Scientist: What surface does this binder cover?

Colleague: Mainly a helix near the N-terminus of a PAS domain-containing protein from Bradyrhizobium, plus a neighboring loop. All structures and outcomes here are computed, not measured.

Scientist: The target sequence is MQNELHKASVWILGKWLGRIIRYDDRADARTDLAEFGAFEANLAEVTVVDHGADFLISRWGAEIGMLCGGNQRNRRLSELPRPSRGQLRRICVRAMMSRAPAAENAVWAVRGGIWECVMLALPAAGNEDGVSHLLIALLFAPHPLFTDPFQPEDAARAIATPSIDS

The starting 88-residue minibinder is MASRSERFARALLALAALYLRARTPAARRYVRRYLRRFDEYFRRLDELGDPGDPRHRALARRYEDAAHRFLKRALPAIRRRLRRRRRR

Predicted structure:
Amino acid sequence: MQNELHKASVWILGKWLGRIIRYDDRADARTDLAEFGAFEANLAEVTVVDHGADFLISRWGAEIGMLCGGNQRNRRLSELPRPSRGQLRRICVRAMMSRAPAAENAVWAVRGGIWECVMLALPAAGNEDGVSHLLIALLFAPHPLFTDPFQPEDAARAIATPSIDS
Amino acid sequence: MASRSERFARALLALAALYLRARTPAARRYVRRYLRRFDEYFRRLDELGDPGDPRHRALARRYEDAAHRFLKRALPAIRRRLRRRRRR
């Protein structure tokens, strides 16, 4: 199960690399996601706004919407419900600041249960002012530890957010 | 232990980072040549069609392995070239 998510990640990365070679990070490359095939439903696009303080969603894939509260196009990442708000903002900031792709495994407690999620944040290439757009890929699988009823402590620990006290 | 696919993804991320962070046109062109060779492997994979077919799965694995081996040799060479000359 986790190996299948990583295989999909390699395929998405390969497609994205081919795009940056062909289109040199142009706007038309961002609007044509058909080459990603079925994985288009797992893609989102954001524009960096407020000098990097936030991100405006310009595309929100259908599978992401099914799991994460419907189509969030034209909303900011800061307006998303938990838990996606914090995790997506963090990976996008990391990719933007480092001007490099970022990848993380995460656990999302969202519609339909607890999911393993592979997150990719893929910046635009060649922008002299820095990263202005990001392609985000979210790949979901049911989390086996949290769908097993004999390990509730791991689920509680994975969902708990001690940052509320700060 | 990291899986083969995870190691391959990390190598792809590393190559992409080298391209995106290249500071000069010469450095960018140099890394882009490696990206183009890698892109050719992916075009071959894309031409195979449905990866669910067992015959396509075996061939796809061979292309993935070749691309991965290419990256493992290319990344150190690129890093050495880009760091080598600090001409002063």

Binder L13, in helix 1, rests against target L13 and P101. Does L13I improve binding?

Colleague: Yes, the predicted gain is large, so this becomes the parent, the design that later steps build on. Isoleucine touches the same two residues. Its branched shape may fit better, but the contacts alone don't explain the gain.

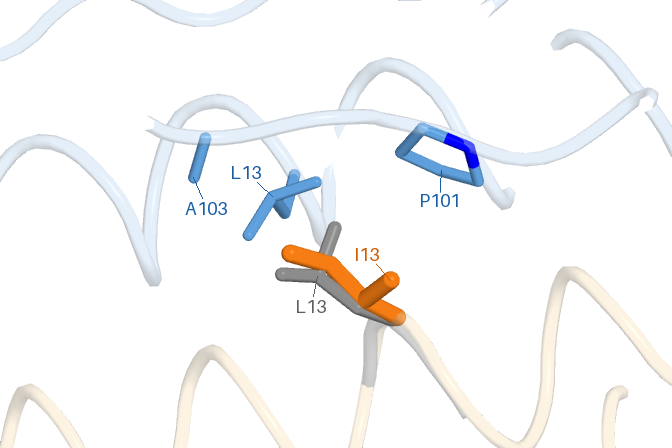
L13I near target L13, P101 and A103, with the old side chain gray, the new one orange and target residues blue. These views use one predicted model apiece and draw its polar contacts as dashes; the discussion ignores those that don't recur across predictions.

Scientist: Binder Y19, further along helix 1, lies against target I20. Does Y19S weaken binding?

Colleague: Yes, sharply in the prediction, so the parent stays. Serine makes no lasting contact, and binder L12 and L20 lose target L17 and W16, respectively. It is probably too short to replace the ring.

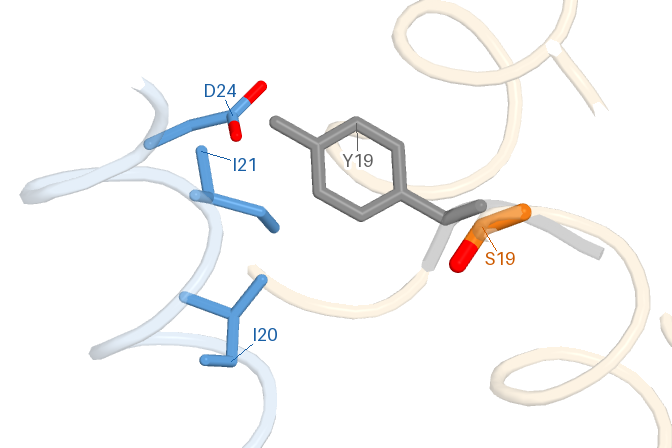
Y19S with target I20, I21 and D24.

Scientist: Binder R21 hydrogen-bonds to the backbone of target S98. Is Y19S together with R21K a gain-of-affinity change?

Colleague: No, predicted affinity falls steeply, and neither mutation is kept. Neither new side chain holds on to the target. Y19S was already costly alone, so lysine's share is unclear.

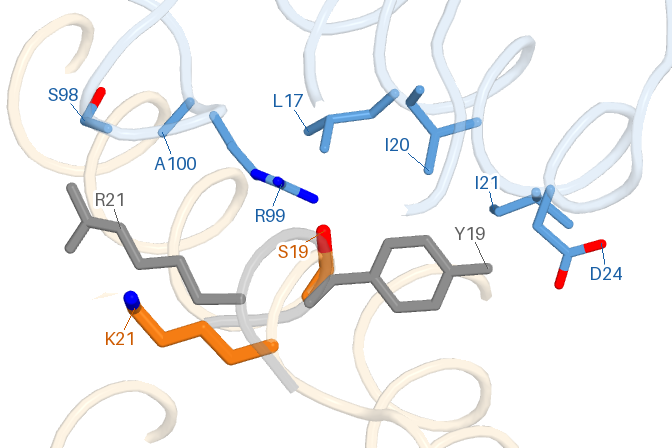
Y19S and R21K with target I20, I21, D24 and S98.

Scientist: Binder A9 grazes target S9, V10 and L13, while D39, in helix 2, meets target I21. Do A9L and D39L together improve binding?

Colleague: Yes, predicted binding improves, and both join the parent. Binder L9 packs against target S9 and V10, and L39 covers target G14, L17 and G18. Glycines leave exposed patches on a helix that plausibly suit leucine better than charged aspartate, though this step cannot divide the credit.

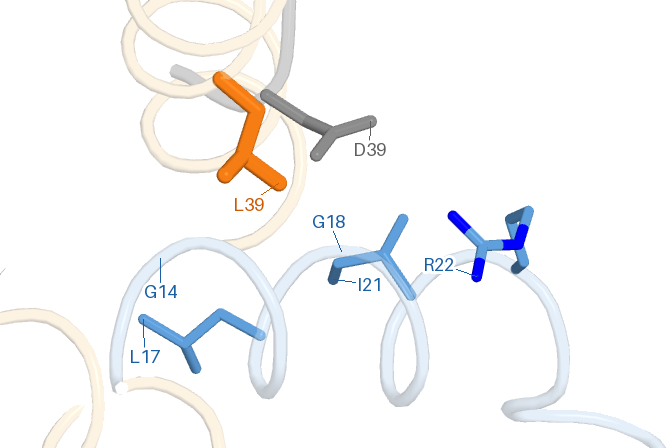
D39L with target G14, L17, G18 and I21.

Scientist: Binder F8 sits against target V10. Does F8Y weaken binding?

Colleague: No, modelled binding looks unaffected, and the parent keeps phenylalanine. Tyrosine also meets V10, which suggests that the ring does the work and the hydroxyl adds little.

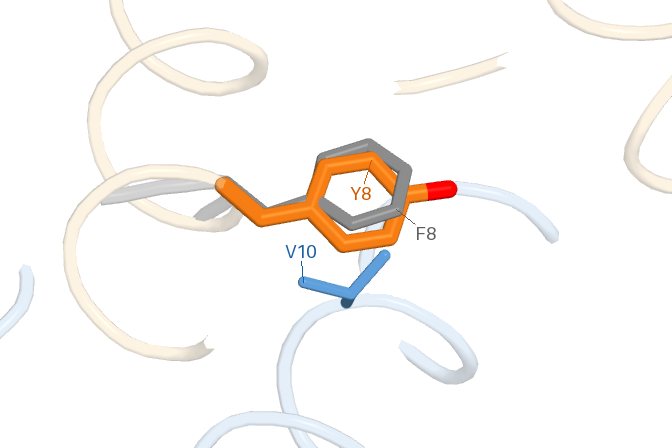
F8Y with target V10.

Scientist: In this parent, binder Y19 touches target I21 and hydrogen-bonds to target D24. Is Y19H a gain-of-affinity substitution?

Colleague: No, it reduces predicted affinity and is dropped. Histidine hydrogen-bonds to target D25 instead and loses I21. The smaller, more polar ring seems a poorer match for that nonpolar side chain.

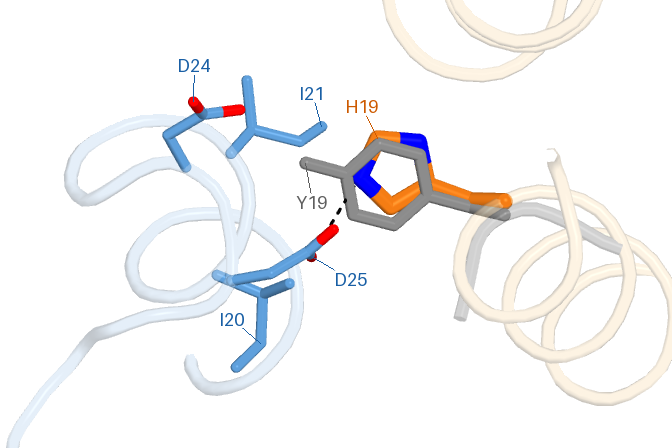
Y19H with target I21, D24 and D25.

Scientist: Binder R21 now only brushes target S98, R99 and A100. Does R21Q improve binding?

Colleague: No, it is predicted to be roughly neutral, so arginine stays. Glutamine hydrogen-bonds to the S98 backbone, which suggests that a positive charge isn't essential here.

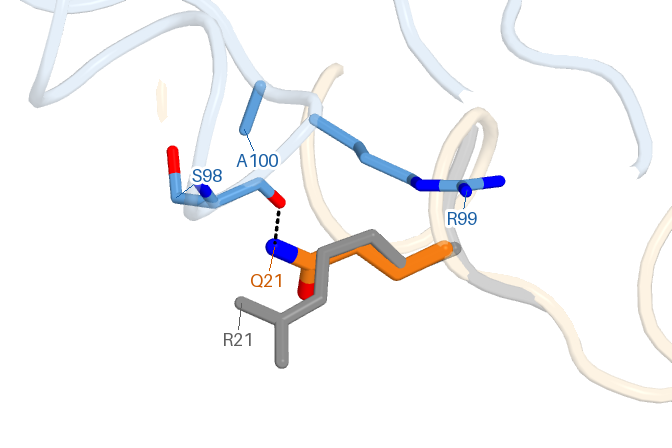
R21Q with target S98, R99 and A100.

Scientist: Binder E64, in helix 3, makes only glancing contact with target K7. Does E64D weaken binding?

Colleague: Yes, the computed loss is large, and E64 stays. Aspartate has no stable target contact, and binder S5 and F42 lose target N3 and K15, respectively. The shorter side chain, which is less favorable in helices, might unsettle the binder, but the contacts hardly explain so large an effect.

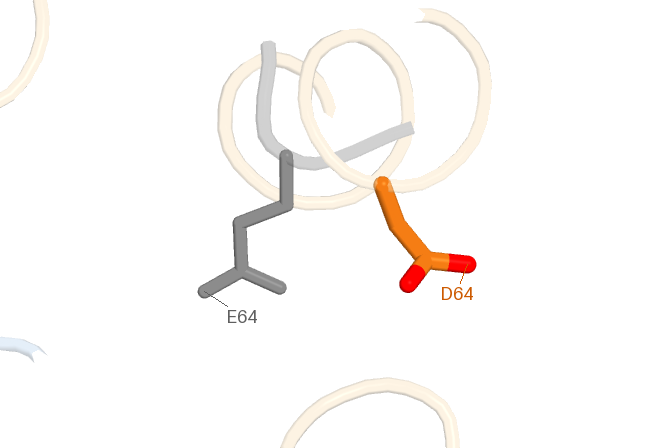
E64D, with the old binder overlaid on the new pose and no target residue near enough to draw.

Scientist: Back to binder Y19, with its contacts to target I21 and D24. Is Y19A a gain-of-affinity substitution?

Colleague: No, predicted affinity drops heavily, so the parent stands. Alanine loses both contacts. It favors helices, so the likely problem is lost reach, as with serine.

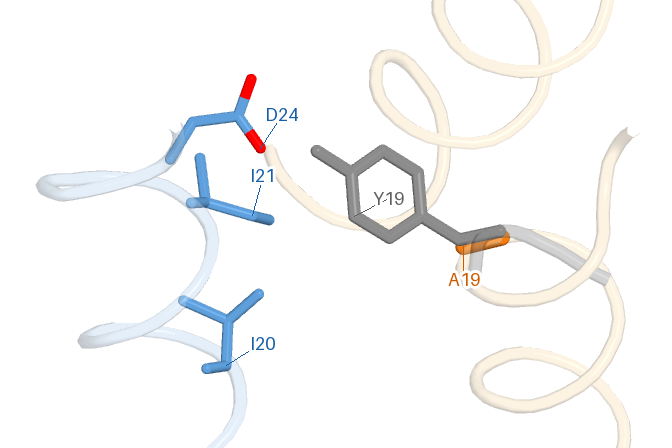
Y19A with target I20, I21 and D24.

Scientist: Does Y19L, replacing the same tyrosine with leucine, improve binding?

Colleague: No, it makes predicted binding worse, though less so than alanine, and it isn't kept. Leucine just skims target I20 and cannot hydrogen-bond to D24. Bulk seems to help, but of the residues tried, only tyrosine combines packing with a polar contact.

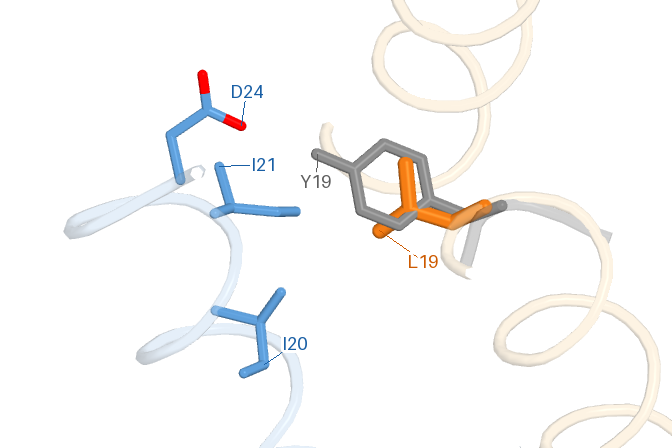
Y19L with target I20, I21 and D24.

Scientist: Binder L9 lies on target S9 and V10. Does L9Q weaken binding?

Colleague: No, binding looks unchanged in the model, and leucine stays. Glutamine trades that packing for a hydrogen bond to S9. The position apparently accepts either chemistry, hinting that D39L mattered more in the earlier pair, although it was never tried alone.

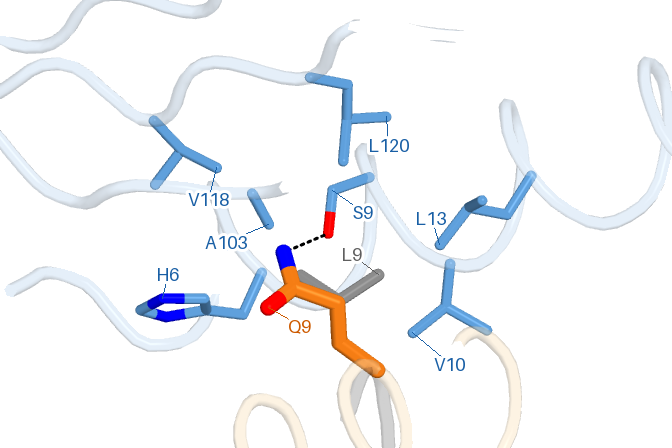
L9Q with target S9, V10 and L13.

Scientist: Binder S5 hydrogen-bonds to target N3 and touches H6, while binder L20 packs against target W16 and P101. Is S5A with L20A a gain-of-affinity change?

Colleague: No, predicted affinity is much lower, and both are discarded. Binder A5 keeps only target H6, and A20 meets target A100 in place of its old partners. Losing the hydrogen bond, the hydrophobic packing or both could be responsible.

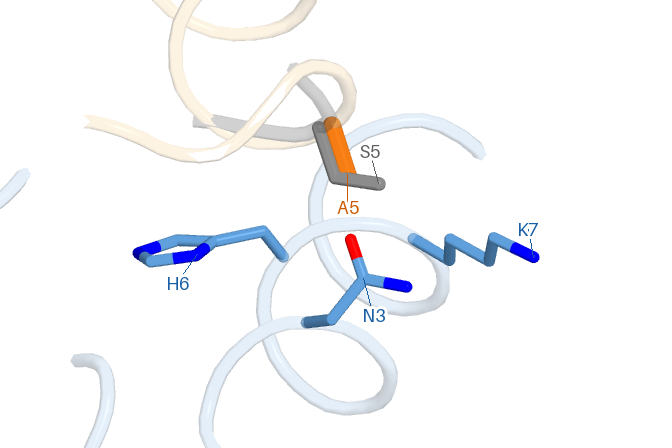
S5A with target N3, H6 and K7.

Scientist: Binder D50 sits in a loop, with no persistent target contact. Does D50Y improve binding?

Colleague: Yes, it is predicted to, and it enters the parent. Tyrosine packs against target K7 and W11, and its backbone hydrogen-bonds to W11. Neighboring binder P51 gains target K7 and A8. An aromatic ring suits tryptophan and lysine's hydrocarbon stem, so it probably draws the loop into the interface.

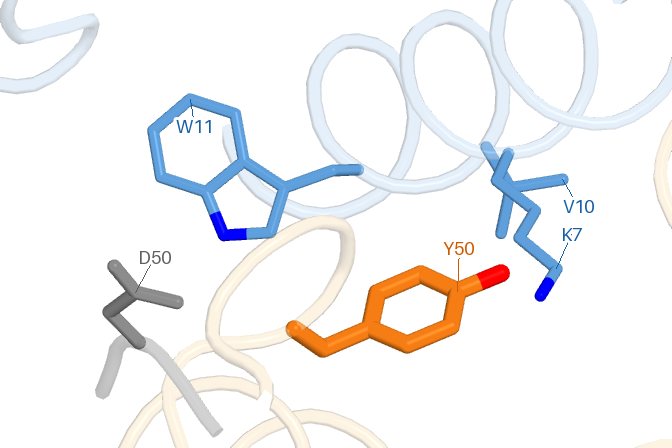
D50Y with target K7, V10 and W11, the old binder overlaid on the new pose.

Scientist: Binder I13 touches target P101, and binder P51 touches target K7, A8 and W11. Do I13P and P51I together weaken binding?

Colleague: Yes, severely in the prediction, so neither is kept. Binder P13 meets target L13 and P101, and I51 meets target K7, W11 and F39. However, binder E6 and R10 lose their hydrogen bonds to target N105 and the A103 backbone, respectively. Proline lacks a backbone NH and may distort helix 1, but P51I could also contribute.

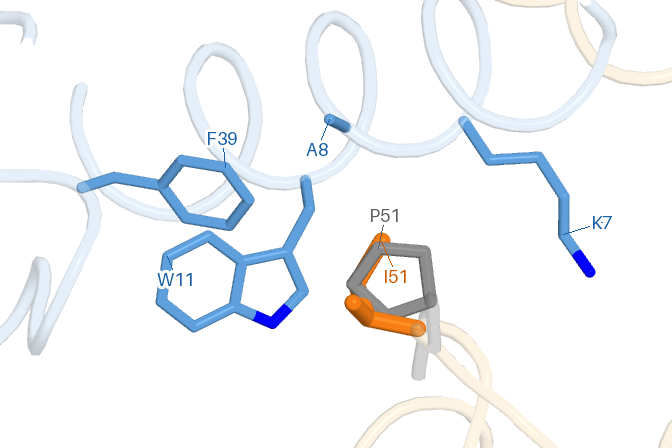
P51I with target K7, A8, W11 and F39.

Scientist: Binder F42, in helix 2, covers target W11, G14 and K15. Is F42R a gain-of-affinity substitution?

Colleague: No, it lowers predicted affinity, and phenylalanine stays. Arginine touches the same residues and adds a hydrogen bond to the W11 backbone, but brings a positive charge close to K15. Repulsion and the loss of the ring probably outweigh that bond.

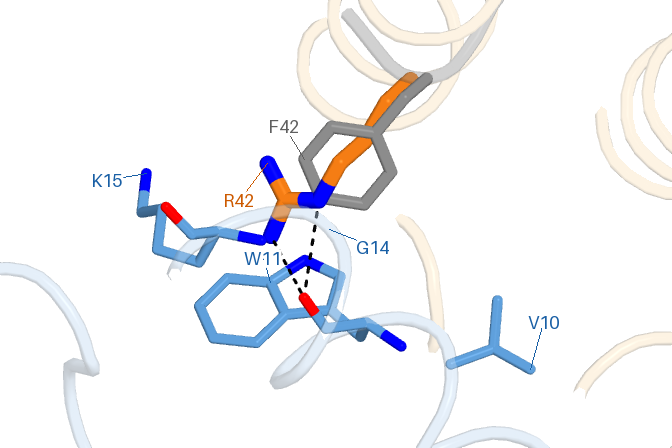
F42R with target W11, G14 and K15.

Scientist: Which design comes out best overall?

Colleague: The one carrying A9L, L13I, D39L and D50Y. It is predicted to bind far better than the start, and its modelled interface is confident.

Its sequence is MASRSERFLRALIALAALYLRARTPAARRYVRRYLRRFLEYFRRLDELGYPGDPRHRALARRYEDAAHRFLKRALPAIRRRLRRRRRR

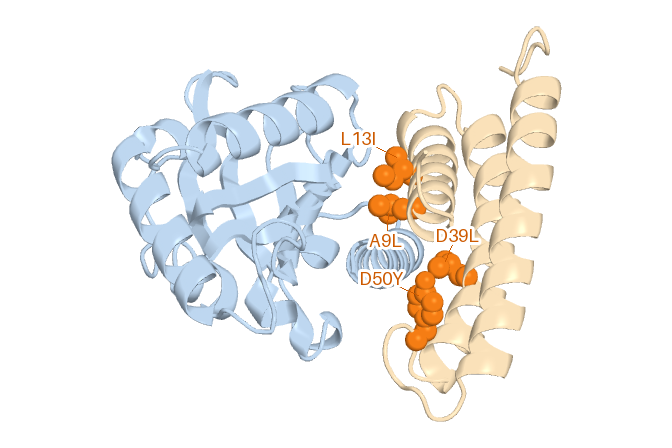
The final complex, with the target pale blue, the binder pale orange and side chains that differ from the start as orange spheres.

Scientist: So what does this target want from a binder?

Colleague: The predictions favor nonpolar cover along the target helix: binder F42 over target W11, G14 and K15, probably L39 over target L17 and G18, and Y50 against target K7 and W11. They favor isoleucine at binder position 13, against target P101, and tyrosine at 19, near target I21 and the acidic D24 and D25. Binder positions 8, 9 and 21 tolerate the more polar replacements tried singly.

The predictions argue against smaller residues at binder position 19, a positive charge at 42 and shortening E64. They also disfavor trimming binder S5 and L20 together, and combining proline at 13 with isoleucine at 51, though the individual costs within those pairs remain unknown.